The target was a bacterial DinI family protein: MRIEILLDKRNAVPAHLIQSLEVQLKRRILPLYPDMQFRIAQSSQTTINISGVKSPDDKQSLMDTIQTIWEDDSWMDDDNAQS

The starting binder was a nanobody (VHH), numbered sequentially along its chain: EVQLVESGGGLVQPGGSLRLSCAASGFVFFMLGMAWYRQAPGKGRELVAGITSRGSTDYADSVKGRFTISRDNAKNTLYLQMNSLRPEDTAVYYCAAVLGSRGYVYGEYTYWGQGTLVTVSS

Modelled complex:
């Protein structure tokens, strides 16, 4: 089971924010999916790929969890410090 | 593959209302901060309103109380409700997007639509 999040490098998301996102993903997903593998990286486009998950309901639940984490400002707190 | 398409512009009398829409395709929509910009003839683009991925909003002073930005993440659509329109609101209105929650306020938007014309004239 794998979650891959690619972020468009034109938006230049800082590496420490990418690491904070990964920490939040692991914290919320590993209790339910202990074997989940994660890759968060910069690329030429933005995509979310969930692989190795057969149940459509589980795939949707994982996508909803990723959305909740993305919308949580705490993983992006350092952006406010730079304004 | 990645597109923002505006619609809903037209000719309207002063004091009238319009609702603009921006359909996003090829995006992970909830990851986007989004905004409406406008450009009057012979002028530069100016920010009208911005909205974060969480739905927090900000407005240019010239439109506060008259315009409302909103988003429907289930439909991948950004909206601008424009009320009490004035002749100085006449412009091409552009949808813009960027990754992250802060993109609605500053002009480093990566993705842009083609624009929709709003004309306010009696």
């Amino acid at each position: 089971m794998r979650i891959e999040i690619l972020l468009d490098k034109r938006n230049a998301v800082p590496a420490h924010l990418i690491q904070s996102l990964e920490v939040q993903l692991k914290r919320r997903i590993l209790p339910l999916y202990p074997d989940m593998q994660f890759r968060i990286a910069q690329s030429s486009q933005t995509t979310i790929n969930i692989s190795g998950v057969k149940s459509p309901d589980d795939k949707q639940s994982l996508m909803d969890t990723i959305q909740t984490i993305w919308e949580d400002d705490s993983w992006m707190d350092d952006d406010n410090a730079q304004s | 593959e990645v597109q923002l398409v505006e619609s809903g512009g037209g000719l309207v009398q002063p004091g009238g209302s319009l609702r603009l829409s921006c359909a996003a395709s090829g995006f992970v929509f909830f990851m986007l901060g989004m905004a409406w910009y406008r450009q009057a003839p012979g002028k530069g683009r100016e920010l009208v309103a911005g909205i974060t991925s969480r739905g927090s909003t900000d407005y240019a002073d010239s439109v506060k109380g008259r315009f409302t930005i909103s988003r429907d993440n289930a439909k991948n659509t950004l909206y601008l409700q424009m009320n009490s329109l004035r002749p100085e609101d006449t412009a091409v209105y552009y949808c813009a997007a960027v990754l992250g929650s802060r993109g609605y306020v500053y002009g480093e938007y990566t993705y842009w639509g083609q624009g929709t014309l709003v004309t306010v004239s009696s």

All structures and binding effects described here were computed, not measured.

## Mutant 1: V28->I

Binder V28, in CDR1, rested against the target's strand residues T47 and I48. Lengthening it to isoleucine was predicted to be harmless but no help, so the starting sequence remained the working design. I28 kept those contacts and also reached target T46, apparently too small an addition to matter here.

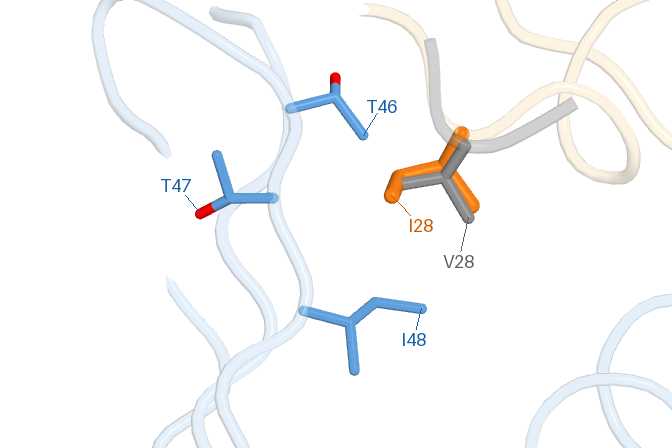
V28->I beside target T46, T47 and I48, with the old side chain gray, the new one orange and target residues blue. Dashes in these pictures mark polar contacts in a single prediction; the discussion ignores those that don't recur across predictions.

## Mutant 2: L99->T and Y111->S

Both substitutions were in CDR3. Binder L99 lay among target L7, D8, N11, T46 and W70, with a backbone hydrogen bond to N11, while binder Y111 hydrogen-bonded to target D8 and leaned on R10. The pair came out behind in the prediction, and no reliable binding pose emerged. The smaller polar side chains probably gave up useful packing, though their effects could not be separated.

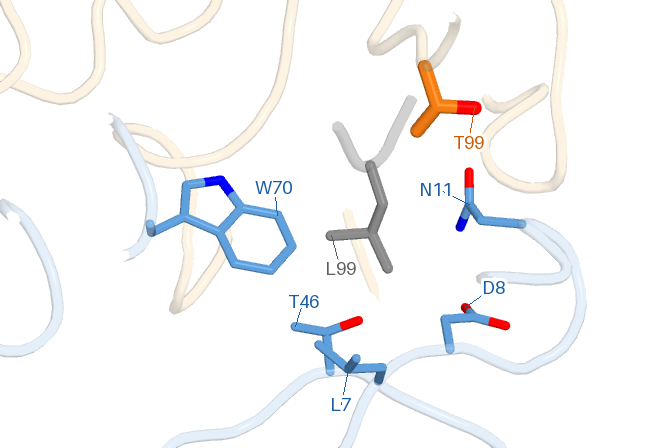
L99->T laid onto the earlier design's pose, with target L7, D8, N11, T46 and W70.

## Mutant 3: Y111->A

This time binder Y111, the partner of target D8 and R10, was changed alone. The substitution was expected to reduce affinity, and the complex could not be modelled with confidence. Alanine has neither a hydroxyl for the aspartate nor a ring to lay against the arginine, which likely explained the loss.

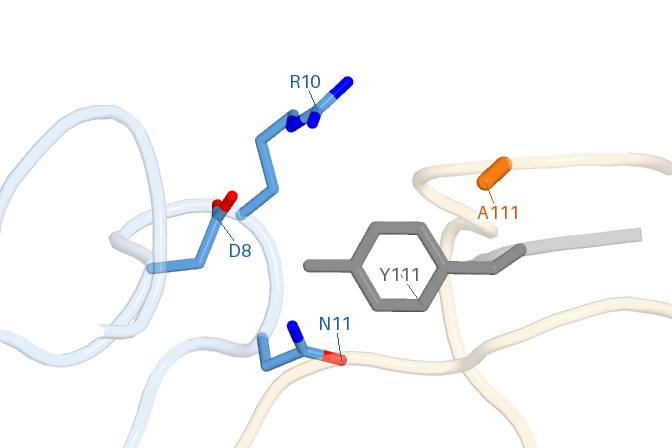
Y111->A with target D8, R10 and N11.

## Mutant 4: L32->I, V98->A and Y106->H

Binder L32 in CDR1 only grazed target W70. In CDR3, V98 brushed target N11 and Y106 had no consistent partner. Together the substitutions were predicted to be harmful. The pose became uncertain, and such sparse original contacts did not explain why.

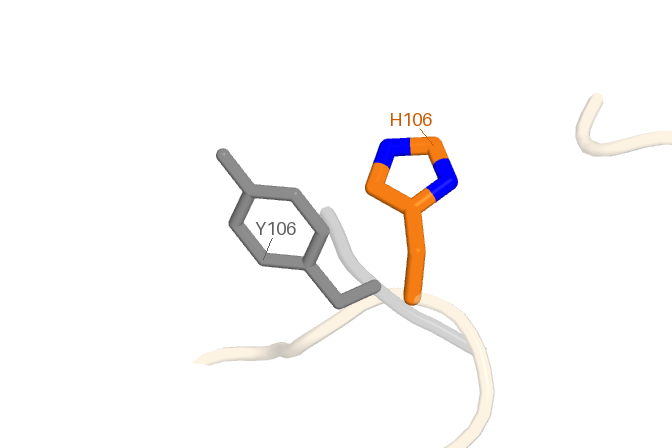
Y106->H laid onto the earlier design's pose, with no target residue close enough to draw.

## Mutant 5: L99->W

Tryptophan replaced the binder leucine that sat among target L7, D8, N11, T46 and W70. This mutant came out far behind in the prediction, without a dependable pose. The rigid indole was probably too bulky for the space between those residues.

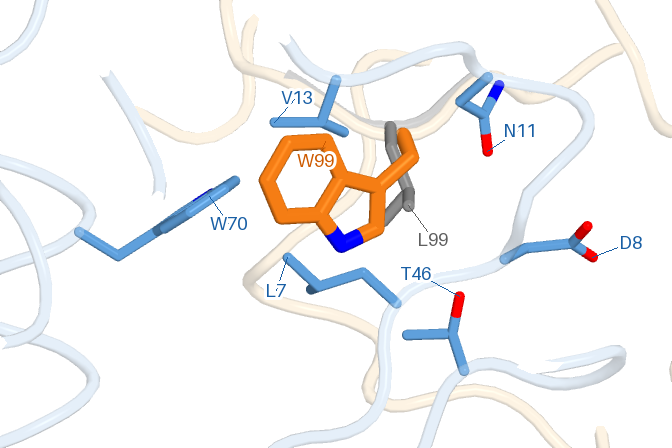
L99->W with target L7, D8, N11, V13, T46 and W70.

## Mutant 6: L99->I

The same leucine, with its packing and its backbone bond to target N11, was exchanged for its isomer. Affinity was expected to stay about the same, and the working design kept leucine. I99 retained the old contacts and added target V13, while binder V98 settled against target N11 and binder Y111 hydrogen-bonded to target T46. The site seemed to accept an aliphatic chain of this size, although the extra contacts brought no advantage.

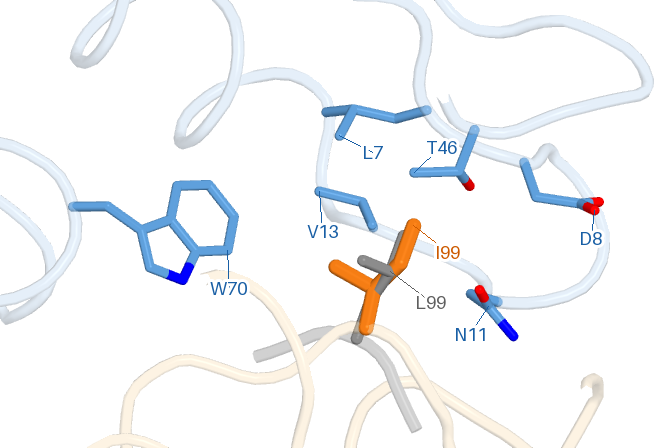
L99->I with target L7, D8, N11, V13, T46 and W70.

## Mutant 7: R54->E and V98->D

Binder R54, in CDR2, lay against target E71 and D73, hydrogen-bonding to the backbone of the first and forming a salt bridge with the second. Binder V98 hardly reached target N11. Making both acidic was predicted to be very harmful and left the binding mode unresolved. Repulsion between E54 and the acidic target patch was plausible, but so was a penalty for placing the charge of D98 near the interface.

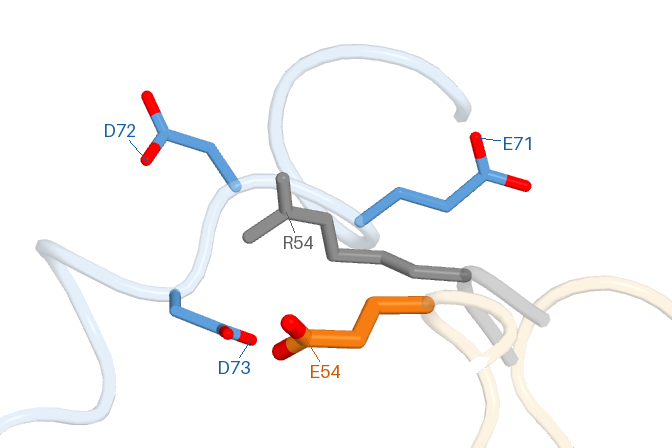
R54->E laid onto the earlier design's pose, with target E71, D72 and D73.

## Mutant 8: V98->T

Binder V98, in glancing contact with target N11, became threonine. The substitution was expected to enhance affinity and entered the working design. T98 formed a hydrogen bond to N11. Threonine keeps valine's branched shape but trades a methyl for a hydroxyl, so it probably gave the asparagine a polar partner without disturbing CDR3.

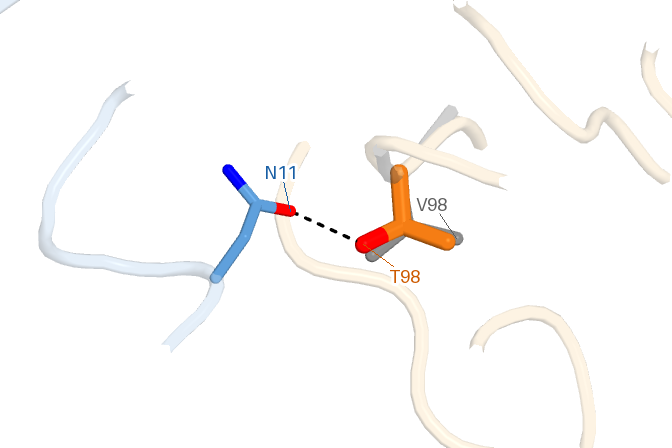
V98->T with target N11.

## Mutant 9: L99->F

With T98 in place, binder L99 touched target L7, N11 and T46 and kept its backbone bond to N11. Phenylalanine was expected to reduce affinity sharply, and no trustworthy pose was found. As with tryptophan, an aromatic ring appeared not to fit where leucine and isoleucine did.

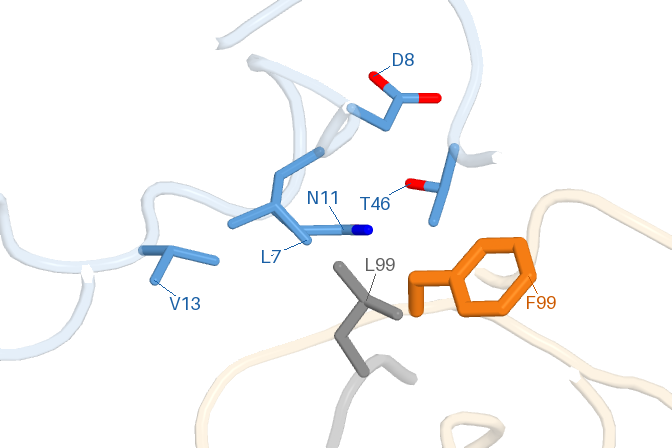
L99->F with target L7, D8, N11, V13 and T46.

## Mutant 10: V28->W

Binder V28 now lay along target T46, T47 and I48. With tryptophan there, the design came out far behind in the prediction and could not be placed reliably. This stretch of the target had accommodated isoleucine, but presumably lacked room for an indole.

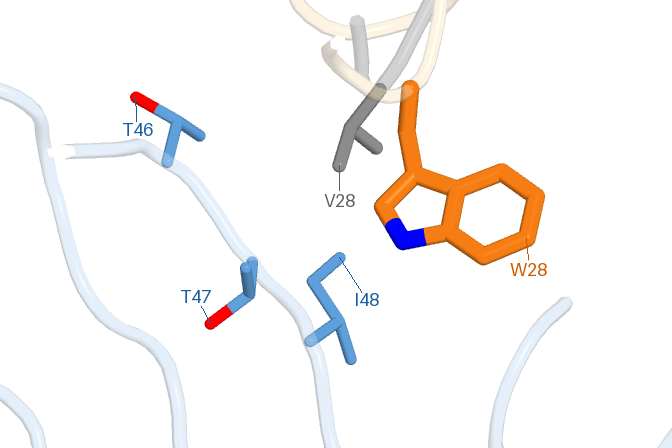
V28->W laid onto the earlier design's pose, with target T46, T47 and I48.

## Mutant 11: V28->I and G33->I

In CDR1, binder V28 touched target T46, T47 and I48, whereas G33 made no lasting contact. The pair was predicted to be helpful, and both were carried forward. I28 kept the same partners and I33 stayed off the target. Binder S101 gained contact with target V13, while binder F30 lost target I48 and binder R102 lost a salt bridge to target D73.

V28->I had been neutral earlier, so I33 may have helped by reshaping the loops. It was never tested alone, however, and the background had changed.

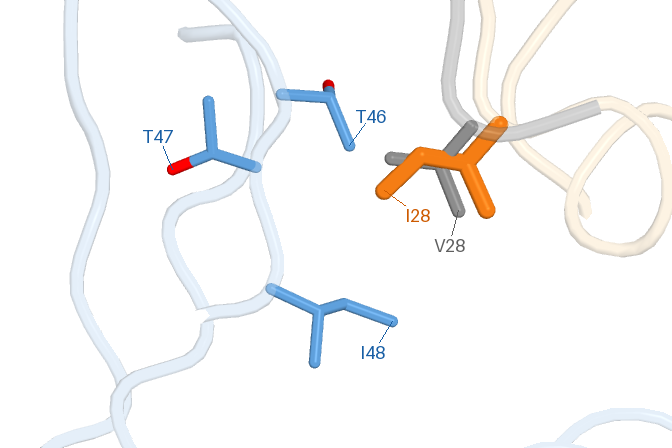
V28->I with target T46, T47 and I48.

## Mutant 12: L32->I, V105->I and E108->R

None of these binder residues, L32 in CDR1 or V105 and E108 in CDR3, consistently touched the target. The mutant came out ahead in the prediction and became the working design.

The new side chains also stayed clear of the target, but other contacts shifted. Binder F30 regained target I48, binder S53 hydrogen-bonded to target E71, and binder G100 made a backbone hydrogen bond to target W70. Binder R54 lost its salt bridge to target D73, and binder S101 left target V13. The benefit was probably indirect and could not be assigned to any single substitution.

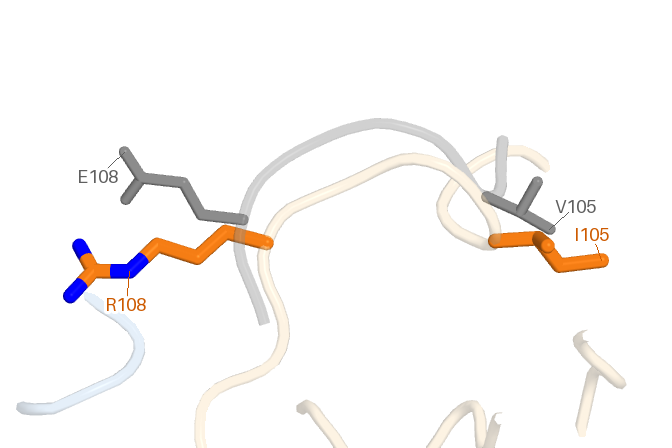
E108->R and V105->I, with no target residue close enough to draw.

## Mutant 13: I28->V and S56->N

Binder I28 spanned target T46, T47 and I48, while S56 in CDR2 had no regular target partner. The combination was expected to reduce affinity and was not kept. V28 reached only T46, and N56 found no partner either. Lost packing along the target strand was a plausible cause, though this mutant alone could not establish it.

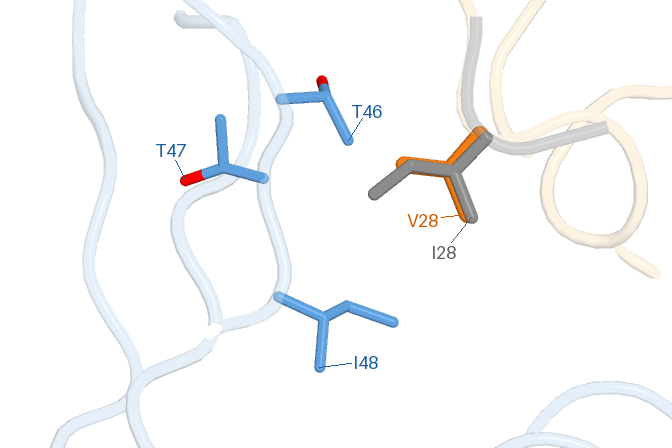
I28->V with target T46, T47 and I48.

## Mutant 14: R102->Y

Binder R102, in CDR3, only skimmed target E71 and D73. Tyrosine there was predicted to be harmful. Y102 rested on D73, but the hydrogen bond from binder S53 to target E71 disappeared. Arginine's positive charge may have suited this acidic patch even without close contact.

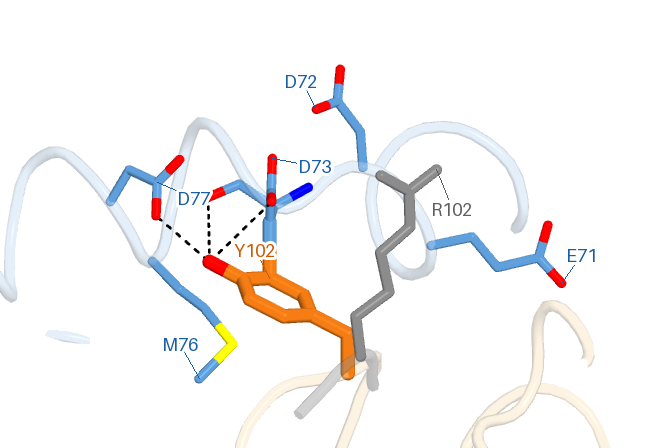
R102->Y with target E71, D72, D73, M76 and D77.

## Mutant 15: T98->Q and S101->F

In CDR3, binder T98 hydrogen-bonded to target N11 and binder S101 sat against target W70. The double mutant came out behind in the prediction. F101 spread across target V13, L17, W70 and M76, but Q98 scarcely met N11. Binder Y104 also lost target M76, and binder T110 stopped packing against target R10 and N11. The new hydrophobic contacts apparently did not repay what the rest of the loop gave up, and either substitution could have been responsible.

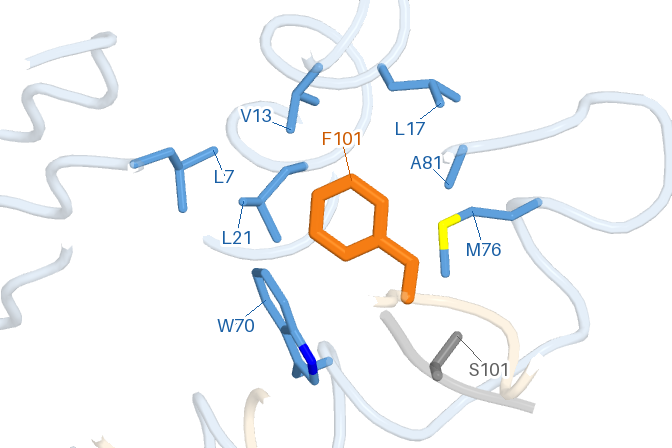
S101->F with target L7, V13, L17, L21, W70, M76 and A81.

## Mutant 16: S56->N

Binder S56, which did not engage the target, was now changed alone. The substitution was predicted to be harmless, and the working design stayed as it was. N56 likewise made no stable contact. This pointed to I28->V as the likely liability in mutant 13, suggesting that isoleucine mattered more here than in the starting design.

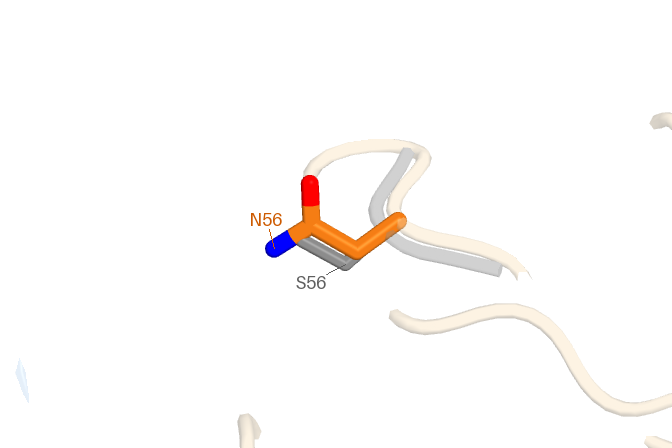
S56->N, with no target residue close enough to draw.

## Mutant 17: I28->F, F30->H and T110->G

In CDR1, binder I28 lined target T46, T47 and I48, and binder F30 nestled between target I48 and the helical residues M63, Q67 and W70. In CDR3, T110 touched target R10 and N11 and hydrogen-bonded to N11. The substitutions were expected to reduce affinity greatly, and no convincing pose remained. Crowding at 28, a more polar ring in the largely hydrophobic site at 30, and loss of the side chain at 110 could each have contributed.

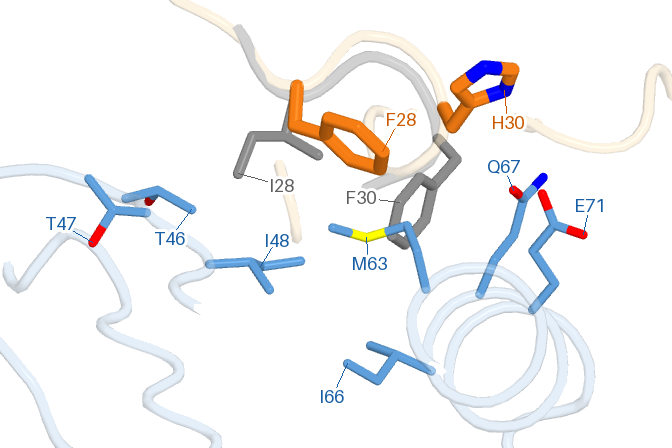
F30->H and I28->F laid onto the earlier design's pose, with target T46, T47, I48, M63, I66, Q67 and E71.

## Mutant 18: I28->V, T98->V and I105->V

These substitutions restored the starting valines. Binder I28 had touched target T46, T47 and I48, binder T98 had hydrogen-bonded to target N11, and binder I105 had no persistent contact. The reversion was predicted to be very harmful.

V28 kept its partners, but V98 only brushed N11, and binder T110 no longer packed against that residue. Binder Y106 gained target V13, L17 and W70. A looser hold on N11 would fit mutant 8, although the other reversions may have shared in the loss.

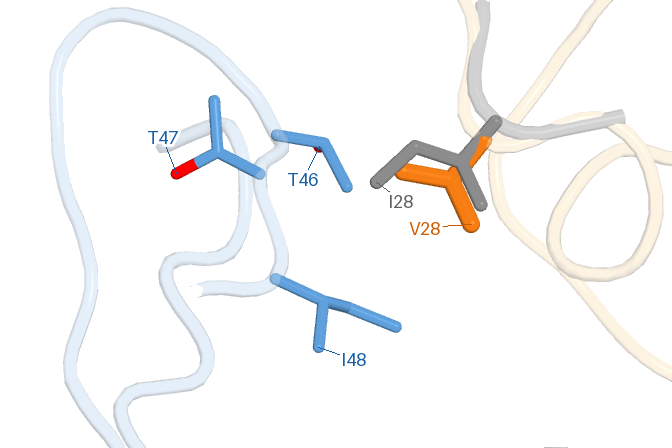
I28->V with target T46, T47 and I48.

## Mutant 19: T98->L, L99->S and G100->F

In this stretch of CDR3, binder T98 hydrogen-bonded to target N11, binder L99 touched target L7 and N11 with a backbone bond to the latter, and binder G100 made a backbone bond to target W70. The mutant came out far behind in the prediction, with no well-defined pose. It removed a hydroxyl, shrank a hydrophobic anchor and put a ring in place of glycine, any of which might have unseated the loop.

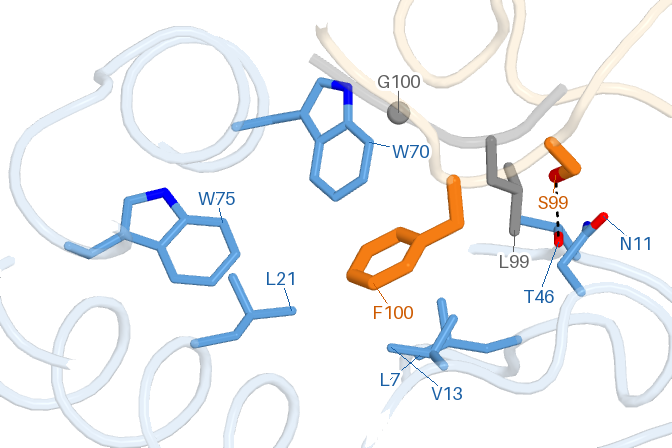
L99->S and G100->F with target L7, N11, V13, L21, T46, W70 and W75.

## What the predictions favored

The best design was mutant 12, carrying V28->I, L32->I, G33->I, V98->T, V105->I and E108->R. It came out far ahead of the start in the prediction, with a moderately confident interface.

Its sequence was: EVQLVESGGGLVQPGGSLRLSCAASGFIFFMIIMAWYRQAPGKGRELVAGITSRGSTDYADSVKGRFTISRDNAKNTLYLQMNSLRPEDTAVYYCAATLGSRGYIYGRYTYWGQGTLVTVSS

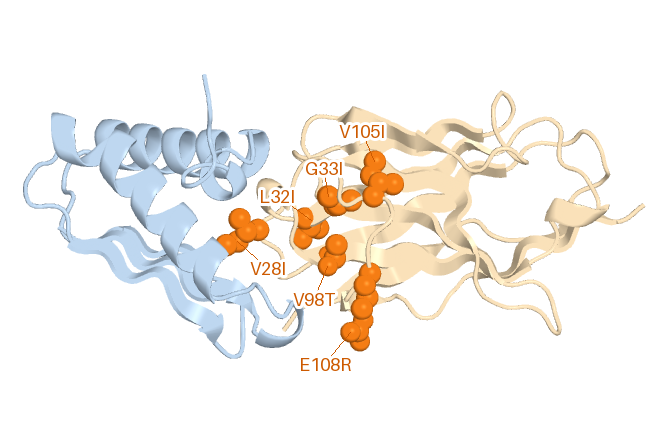
The whole final complex, with the target pale blue, the binder pale orange and side chains that differ from the start as orange spheres.

In CDR1, the predictions favored a branched aliphatic residue at binder position 28, preferably isoleucine, along target T46 to I48, with hydrophobic F30 and M31 against target I48 and W70. In CDR3, they favored leucine or isoleucine at 99 and hydrogen-bonding side chains around target D8, R10 and N11, supplied by binder T98, T110 and Y111. Of the retained substitutions, only V98->T showed a benefit on its own.

Small binder residues G100 and S101 lay against target W70, and binder Y104 met target M76. Near the target's acidic E71 and D73, the favored binder kept polar S53 and positive R54 and R102. Binder I32, I33, I105 and R108 accompanied predicted gains without steadily touching the target.

The predictions argued against tryptophan at 28, aromatics at 99, truncating Y111 and replacing R102 with tyrosine. Acidic residues at 54 and 98 and bulky rings at 100 or 101 also looked unfavorable, though they were tested only in combinations.